# Changing a minibinder at its interface with a DjlA domain protein

The target is a co-chaperone DjlA N-terminal domain-containing protein: MLLMKLATEEKFAFLQLAQYIAKLDGEYGPKEREVVNEYCTEMGIENVEINIELFDLESILAVFKSAKSQKIAMLSLMVLIHIDDKYGIYEHKVMYNIAQKFHLDERQMHLFSMWGKAGSAIYEQALVFIED

The starting design is a minibinder of 94 residues: SKVKELLYKSNDKIREMADIVGDSQKEVDSIEKMADEVTDENLKKNSMKILYKMVDLKFKYKKKAKGDPDKDKKVKKLDKEAADLQNEVLKILQ

Computed backbone of the complex, before any changes:
């Protein structure tokens, strides 16, 4: 939906960021993998697993130069972090750090989180419908 | 309050991590002092600030432990115990 609007370089950066966040608590579950796969299909890129030891958050965040790209990335990450109900302290801290880098205030982050929670719920509901 | 008790307990786990890696207690003491100042009026704002500092400090200690398998194992266990307490705080603050 939104990720097609990213530049090519931003699409690859987003994949790395999404995998980093999905792996924060040491668990990369099947729901998160499915969402990341769907994101890669939308972006038209291969879902290549990152080397977490080479990941540098600040370098990756710097790739998103426009406010529009930054908001697209944040909204899409919010769907990912709500999909498995594991939004704990590590995810909170990373999302806070991203918000600071992107100059997103608490009100905007709350609205984006609400949107992400709704988006993940709509996605899961659709999965139930198609298994009928 | 329940939030303050959880913050103190979580900080005690982080204090154990500092001891294991041979680091100063200064940052852990600073977090304890911040927790002392938590009131009903500043509960959410100040508790979230403390939680984020705790995460930064745990990350520092995990990095310092990585070169020693025994320390790494002990620090990872304490990290999980501290995180469980921190997540209890998050649930209350929501």
């Amino acid at each position: 939906m939104l990720l097609m609007k990213l530049a090519t370089e931003e699409k690859f950066a987003f994949l790395q960021l999404a995998q980093y966040i999905a792996k924060l608590d040491g668990e990369y579950g099947p729901k998160e993998r499915e969402v990341v796969n769907e994101y890669c299909t939308e972006m038209g890129i291969e879902n290549v697993e990152i080397n977490i030891e080479l990941f540098d958050l600040e370098s990756i965040l710097a790739v998103f130069k426009s406010a529009k790209s930054q908001k697209i990335a944040m909204l899409s990450l919010m769907v990912l972090i709500h999909i498995d109900d594991k939004y704990g302290i590590y995810e909170h801290k990373v999302m806070y750090n991203i918000a600071q880098k992107f100059h997103l205030d608490e009100r905007q982050m709350h609205l984006f989180s609400m949107w992400g929670k709704a988006g993940s719920a709509i996605y899961e509901q659709a999965l139930v419908f198609i298994e009928d | 309050s329940k939030v303050k008790e959880l913050l103190y307990k979580s900080n005690d786990k982080i204090r154990e991590m500092a001891d294991i890696v041979g680091d100063s207690q200064k940052e852990v003491d600073s977090i304890e002092k911040m927790a002392d100042e938590v009131t009903d009026e500043n509960l959410k704002k100040n508790s979230m600030k403390i939680l984020y500092k705790m995460v930064d400090l745990k990350f520092k200690y995990k990095k310092k432990a990585k070169g020693d398998p025994d320390k790494d194992k002990k620090v990872k266990k304490l990290d999980k115990e501290a995180a469980d307490l921190q997540n209890e705080v998050l649930k209350i603050l929501q």

The site centres on a target helix bearing Ile89, Tyr90, His92, Lys93 and Tyr96, with Gly88 in the loop just before it. The binder meets this surface with its third and fourth helices. All structures and binding outcomes here are computed, not measured.

Each variant is made from the best design so far, the incumbent, and compared with it. Changes always refer to the binder, as do residues not marked as the target's.

## 1. p.Leu51Lys

Does p.Leu51Lys weaken or strengthen the predicted grip on the target?

Prediction: It weakens it greatly. Leu51, on helix 3, rests against target Ile89. With lysine there, the binder cannot be placed reliably, so the new contacts are unknown. A charge probably sits badly beside this hydrophobic target side chain.

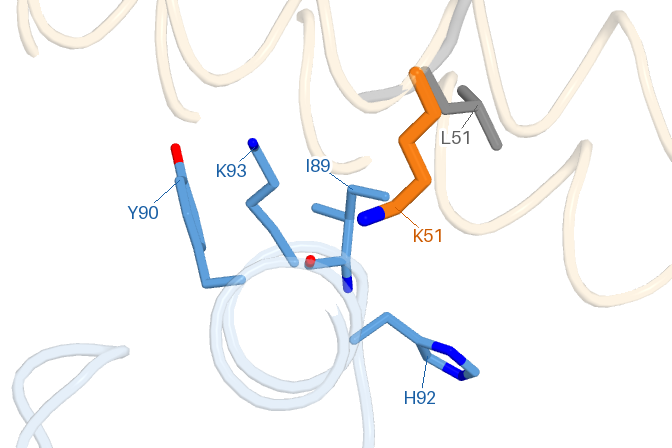
The p.Leu51Lys variant is overlaid on the earlier pose near target Ile89, Tyr90, His92 and Lys93, with the old side chain gray, the new one orange and target residues blue. In every panel, a dashed line is a polar contact in that particular model; the text follows the consensus of the predictions, so the two can differ.

## 2. p.Tyr52Phe + p.Asp56Glu

Which is expected to bind more strongly, p.Tyr52Phe + p.Asp56Glu or the incumbent?

Prediction: Neither; they look equivalent. On helix 3, Phe52 touches target Ile89, His92, Lys93 and Tyr96, just as tyrosine does. Glu56 keeps the salt bridge to target Lys93 and also leans against it. Both the ring and the negative charge survive, which may explain the tie.

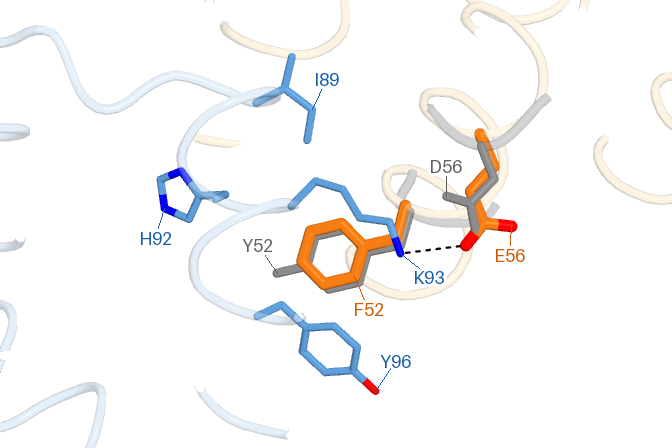
The changes p.Tyr52Phe + p.Asp56Glu are shown with target Ile89, His92, Lys93 and Tyr96.

## 3. p.Leu51Val

Should p.Leu51Val be considered a downgrade from the incumbent?

Prediction: Yes, a downgrade. Valine still reaches target Ile89, and the binder's Asn87 now packs there too. The contacts alone do not explain the loss, though the shorter, beta-branched valine may fill the space less well and suit the helix less than leucine.

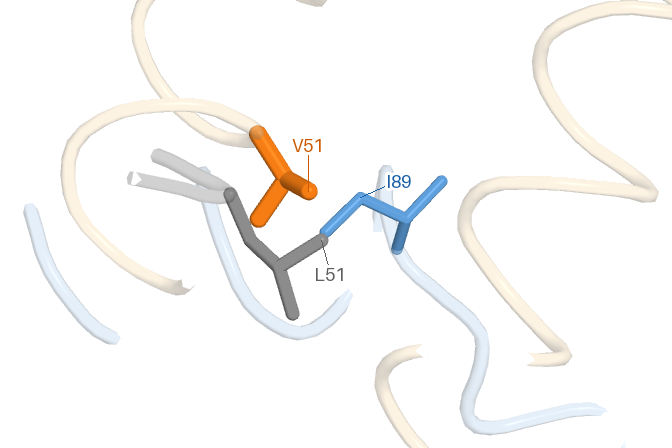
The change p.Leu51Val is shown beside target Ile89.

## 4. p.Tyr52Phe

With p.Tyr52Phe alone, does the modelled binder become less sticky toward the target?

Prediction: No, about equally sticky. Either ring lies against target Ile89, His92, Lys93 and Tyr96, so the tyrosine hydroxyl seems dispensable. The starting design remains the incumbent.

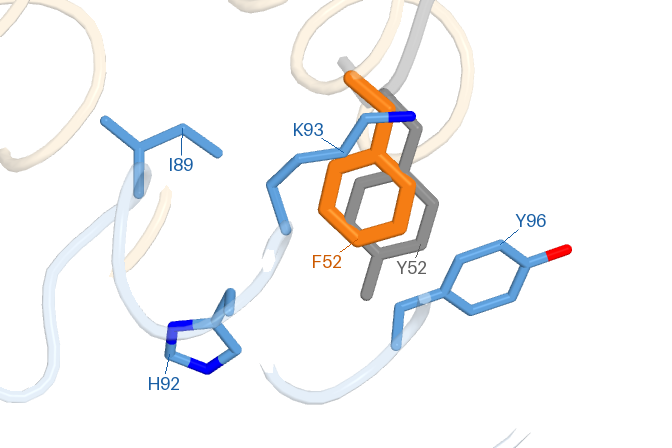
The change p.Tyr52Phe is shown among target Ile89, His92, Lys93 and Tyr96.

## 5. p.Tyr52Phe + p.Phe59Trp

Does p.Tyr52Phe + p.Phe59Trp loosen or tighten the predicted grip?

Prediction: It tightens it greatly. Phe59, on helix 3, has no steady target contact, whereas Trp59 lies against target Tyr90, Lys93 and Val94. Position 52 keeps its partners.

Since p.Tyr52Phe alone is neutral, the gain most likely comes from tryptophan, whose larger double ring can reach surface that phenylalanine misses. Both changes pass into the new incumbent.

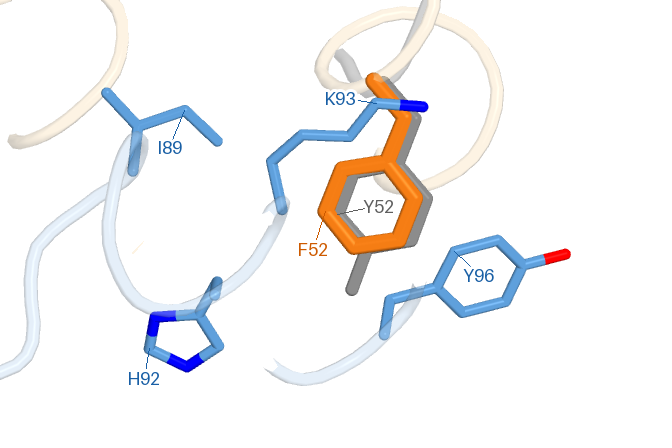
The p.Tyr52Phe change of this pair is shown with target Ile89, His92, Lys93 and Tyr96.

## 6. p.Lys62Trp + p.Leu90Thr

Set p.Lys62Trp + p.Leu90Thr against the incumbent: which is predicted to bind more strongly?

Prediction: The incumbent, by a wide margin. Lys62 on helix 3 grazes target Tyr90, while Trp62 finds no steady partner. On helix 4, Leu90 covers target Gly88, Ile89 and His92, but the smaller, polar threonine keeps only the last two. Trp59 also loses target Val94. Reduced packing is a plausible cause, though neither change can be singled out.

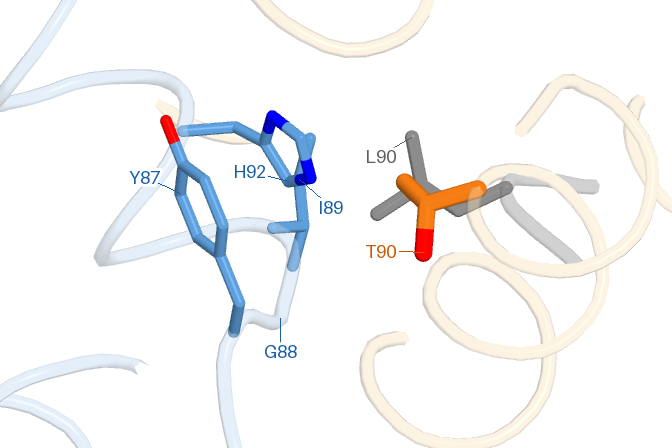
The change p.Leu90Thr is shown with target Tyr87, Gly88, Ile89 and His92.

## 7. p.Lys58Met + p.Ala83Phe

Is p.Lys58Met + p.Ala83Phe a step down from the incumbent?

Prediction: Yes, a large one. Lys58 on helix 3 lies along target Tyr90 and hydrogen bonds to it; methionine hardly reaches it. On helix 4, Phe83 keeps alanine's contact with target Tyr90 and adds target Ile89, which the binder's Gln86 no longer touches. Losing the lysine, crowding by the new ring, or both could be responsible.

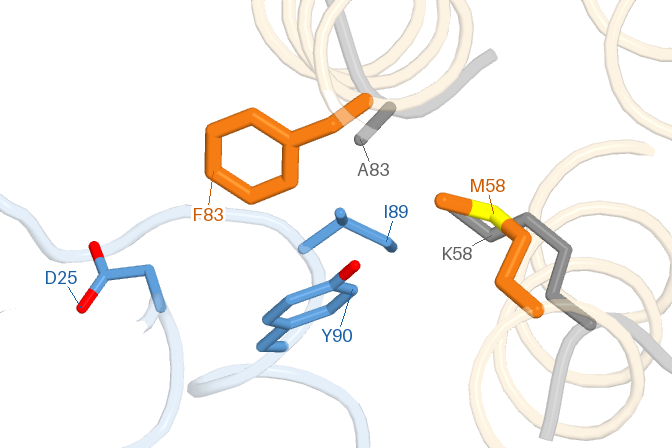
The changes p.Lys58Met + p.Ala83Phe are shown with target Asp25, Ile89 and Tyr90.

## 8. p.Ala83Thr

Does p.Ala83Thr make the modelled binder less sticky?

Prediction: No, it becomes stickier. Ala83 sits against target Tyr90, whereas Thr83 only brushes target Ile89 and Tyr90. Nearby, Asp79 gains packing against target Tyr90, and Lys58 loses its hydrogen bond to that residue.

The contacts offer no clear explanation, although threonine may subtly reseat the target's ring. This variant becomes the incumbent, carrying Thr83 forward with Phe52 and Trp59.

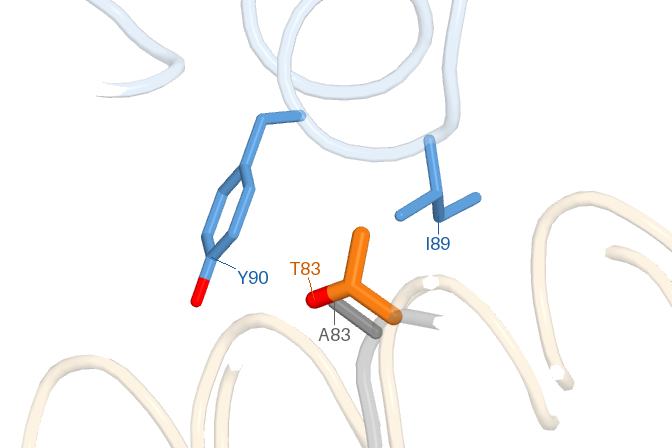
The change p.Ala83Thr is shown beside target Ile89 and Tyr90.

## 9. p.Trp59Glu

Does p.Trp59Glu weaken or strengthen the computed hold on the target?

Prediction: It weakens it sharply. Glutamate touches target Tyr90 and hydrogen bonds to it, but gives up tryptophan's contacts with target Lys93 and Val94. Asp79 also stops packing against target Tyr90. A new hydrogen bond appears to be poor compensation for a broad aromatic surface.

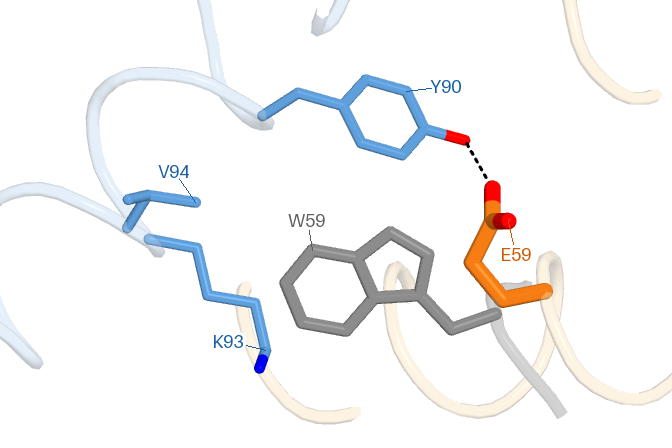
The change p.Trp59Glu is shown with target Tyr90, Lys93 and Val94.

## 10. p.Gln86Ala + p.Asn87Tyr

Which has the stronger predicted binding, p.Gln86Ala + p.Asn87Tyr or the incumbent?

Prediction: Neither; they come out about level. On helix 4, alanine preserves Gln86's contact with target Ile89. Replacing Asn87 with tyrosine trades a hydrogen bond to the backbone of target Ile89 for packing against target Lys86. These effects may cancel, or both may be small.

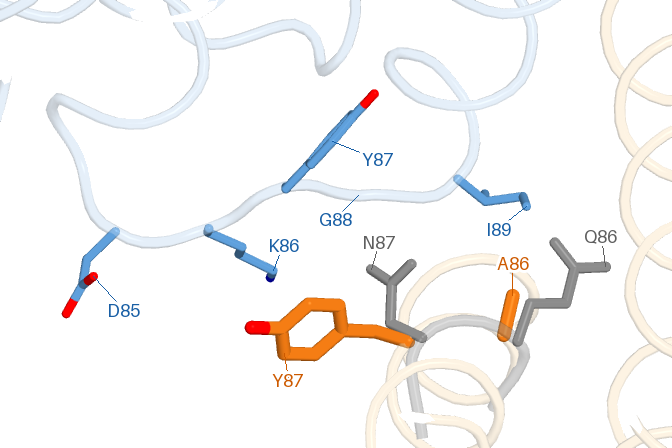
The changes p.Gln86Ala + p.Asn87Tyr are shown with target Asp85, Lys86, Tyr87, Gly88 and Ile89.

## 11. p.Gln86Ala

Does p.Gln86Ala by itself count as a downgrade?

Prediction: No, essentially a lateral move. Both side chains touch target Ile89, suggesting that the part nearest the backbone is enough and glutamine's amide adds little. The incumbent keeps Gln86.

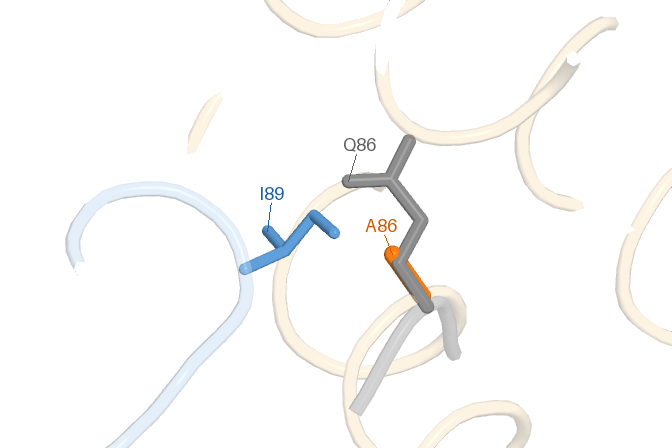
The change p.Gln86Ala is shown next to target Ile89.

## 12. p.Thr83Lys

With p.Thr83Lys, is the binder expected to become less sticky?

Prediction: Yes, less sticky. Where threonine skims target Ile89 and Tyr90, lysine presses on the latter and forms a salt bridge with target Asp25. Lys58 regains its hydrogen bond to target Tyr90, while Asp79 loses its packing there. This reverses the shifts seen with p.Ala83Thr, hinting that the fit around the ring matters more than added polar contacts.

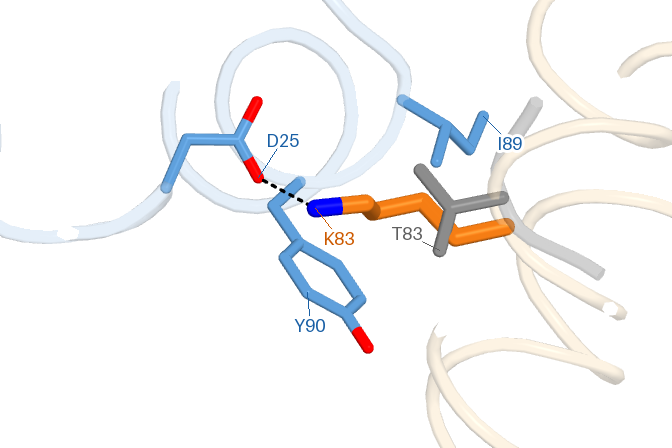
The change p.Thr83Lys is shown with target Asp25, Ile89 and Tyr90.

## 13. p.Lys58Phe + p.Lys62Leu

Is the predicted grip weaker or stronger with p.Lys58Phe + p.Lys62Leu?

Prediction: Much weaker. Phe58 lies against target Tyr90 as lysine does. In the incumbent, Lys62 hydrogen bonds to that same tyrosine, but Leu62 makes no lasting contact. Trp59 also loses target Lys93 and Val94, and Lys66 loses its salt bridge to target Glu53. The pair seems to unsettle this stretch of helix 3, with each change's share unknown.

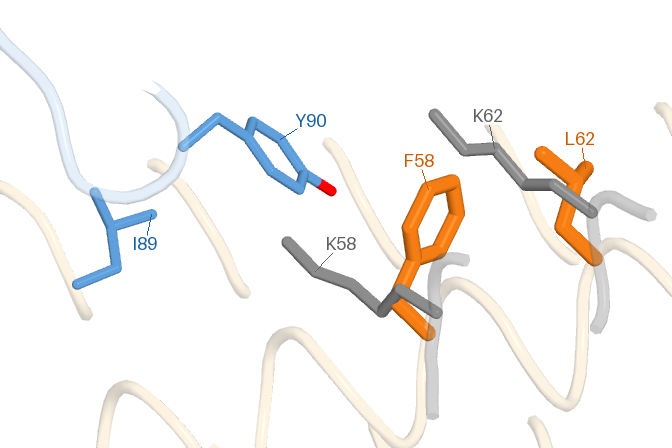
The changes p.Lys58Phe + p.Lys62Leu are shown with target Ile89 and Tyr90.

## 14. p.Gln25Ser

Between p.Gln25Ser and the incumbent, which is expected to bind more tightly?

Prediction: Neither; they look alike. Position 25 lies on helix 2, where neither glutamine nor serine steadily touches the target. That probably explains why this polar swap makes so little difference.

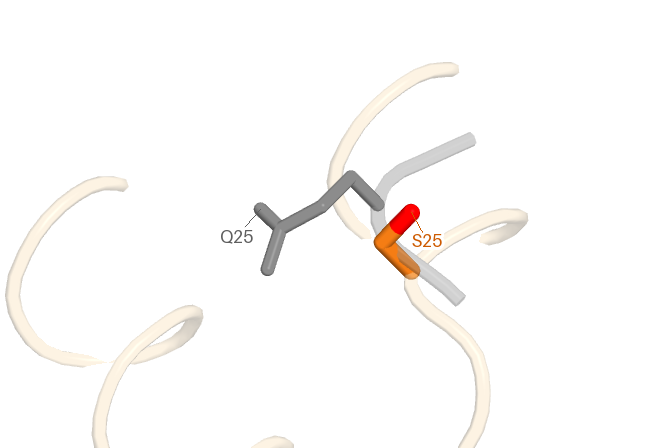
The change p.Gln25Ser is shown with no target residue near enough to draw.

## 15. p.Phe52Trp + p.Gln94Asn

Would p.Phe52Trp + p.Gln94Asn be a downgrade from the incumbent?

Prediction: Yes, it would. Trp52 retains phenylalanine's contacts with target Ile89, His92, Lys93 and Tyr96. At the binder's tail, position 94 only grazes target His92, before and after. These unchanged contacts leave the loss unexplained. Tryptophan may be too bulky here, but its effect is not isolated.

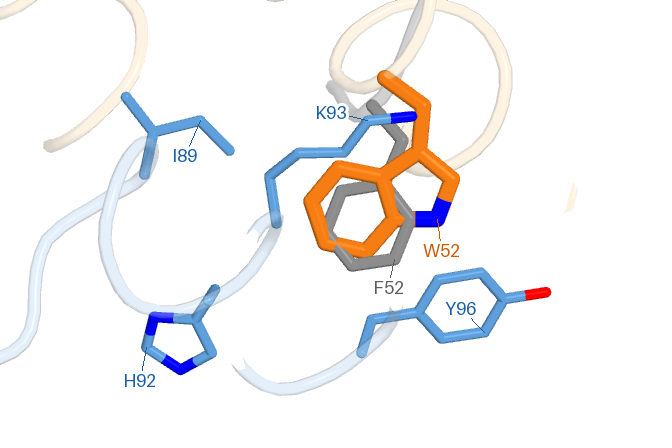
The change p.Phe52Trp is shown among target Ile89, His92, Lys93 and Tyr96.

## 16. p.Phe52Glu

Does the modelled binder lose stickiness with p.Phe52Glu?

Prediction: Yes, a great deal. Glutamate stays against target Lys93 and forms a salt bridge with it, but the ring's contacts with target Ile89, His92 and Tyr96 disappear. As at position 59, a polar interaction seems unable to replace broad packing.

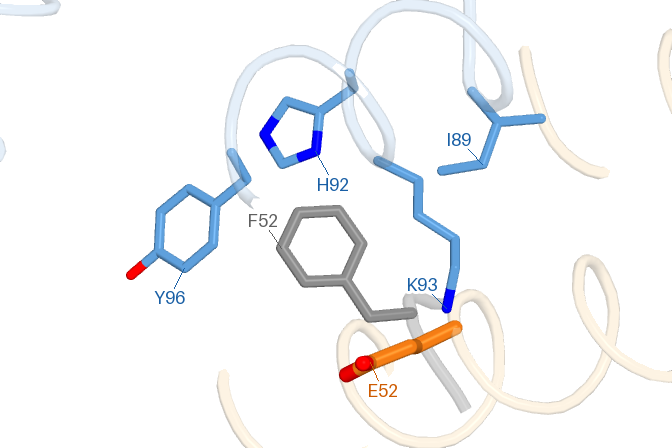
The change p.Phe52Glu is shown with target Ile89, His92, Lys93 and Tyr96.

## 17. p.Leu51Pro + p.Phe52Ile

Does p.Leu51Pro + p.Phe52Ile weaken or strengthen the predicted hold?

Prediction: It weakens it severely. Pro51 still touches target Ile89. Ile52 keeps target His92 and Lys93 but loses target Ile89 and Tyr96, while Met48 picks up a contact with target His92. Proline lacks the backbone NH used in helical hydrogen bonding, so a distorted helix, the missing ring, or both may be at fault.

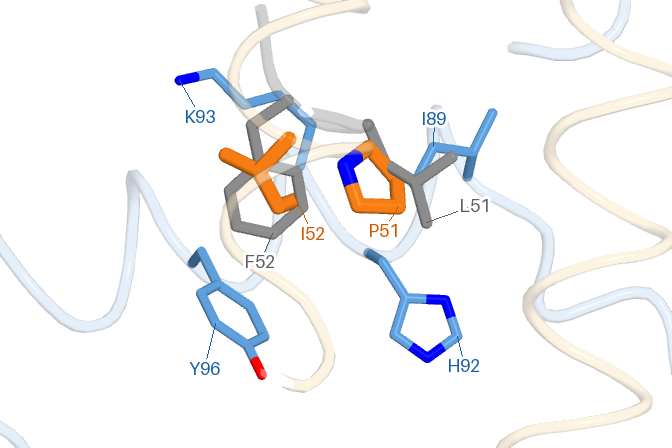
The changes p.Leu51Pro + p.Phe52Ile are shown with target Ile89, His92, Lys93 and Tyr96.

## 18. p.Lys66Val

Compare p.Lys66Val with the incumbent: which is predicted to bind more strongly?

Prediction: Neither; they appear equivalent. Lys66 on helix 3 forms a salt bridge with target Glu53, while valine has no steady partner. The bridge seems to contribute little, as is common where water competes for charges at an interface's edge. The incumbent stays.

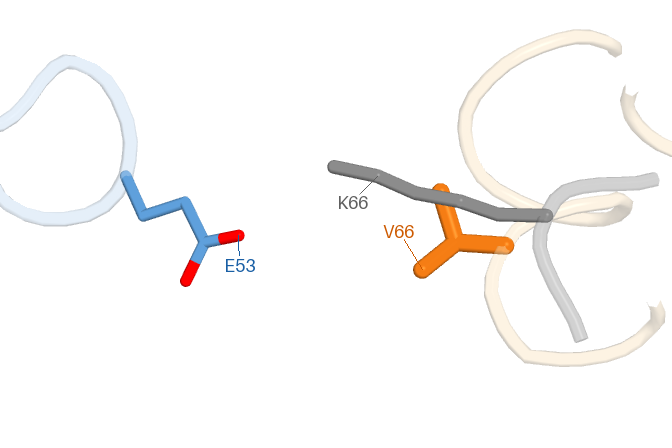
The change p.Lys66Val is shown with target Glu53.

## The final design

The best design overall is variant 8, which differs from the start by p.Tyr52Phe + p.Phe59Trp + p.Ala83Thr: SKVKELLYKSNDKIREMADIVGDSQKEVDSIEKMADEVTDENLKKNSMKILFKMVDLKWKYKKKAKGDPDKDKKVKKLDKEATDLQNEVLKILQ

It is predicted to bind far better than the starting design, and its interface is modelled with confidence.

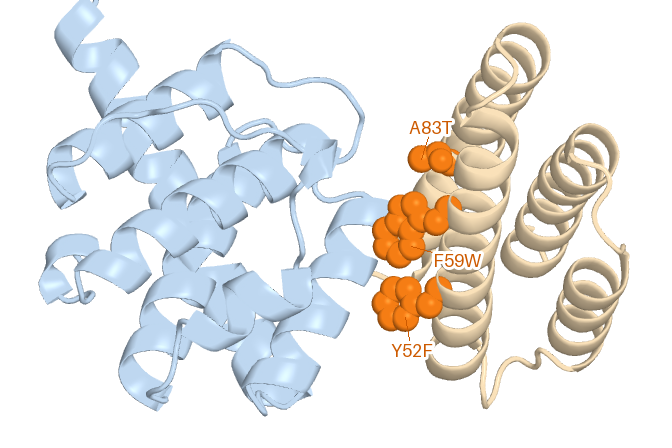
The whole final complex is shown with the target pale blue, the binder pale orange and the side chains that differ from the start as orange spheres.

## What this target wants from a binder

The predictions favor broad, close packing along the target helix from Ile89 to Tyr96. On binder helix 3, that means leucine at 51 against target Ile89, phenylalanine or tyrosine at 52 spanning target Ile89, His92, Lys93 and Tyr96, and tryptophan at 59 over target Tyr90, Lys93 and Val94. Val55 sits amid this patch but is untested, and either acidic residue at 56 can pair with target Lys93.

Around target Tyr90, the predictions prefer threonine at 83 to alanine or lysine, with Asp79 packing and hydrogen bonding alongside. Keeping Lys58 and Lys62 there looks prudent, as does keeping binder Leu90 over target Gly88, Ile89 and His92, although the evidence for all three comes from paired changes. Positions 25, 66, 86 and 87 tolerate the replacements tried.

The predictions argue against shortening or charging Leu51 and against trading the rings at 52 and 59 for glutamate. Less directly, they warn against proline in helix 3 and extra bulk at 52 or 83. In these variants, a new salt bridge or hydrogen bond does not make up for lost packing.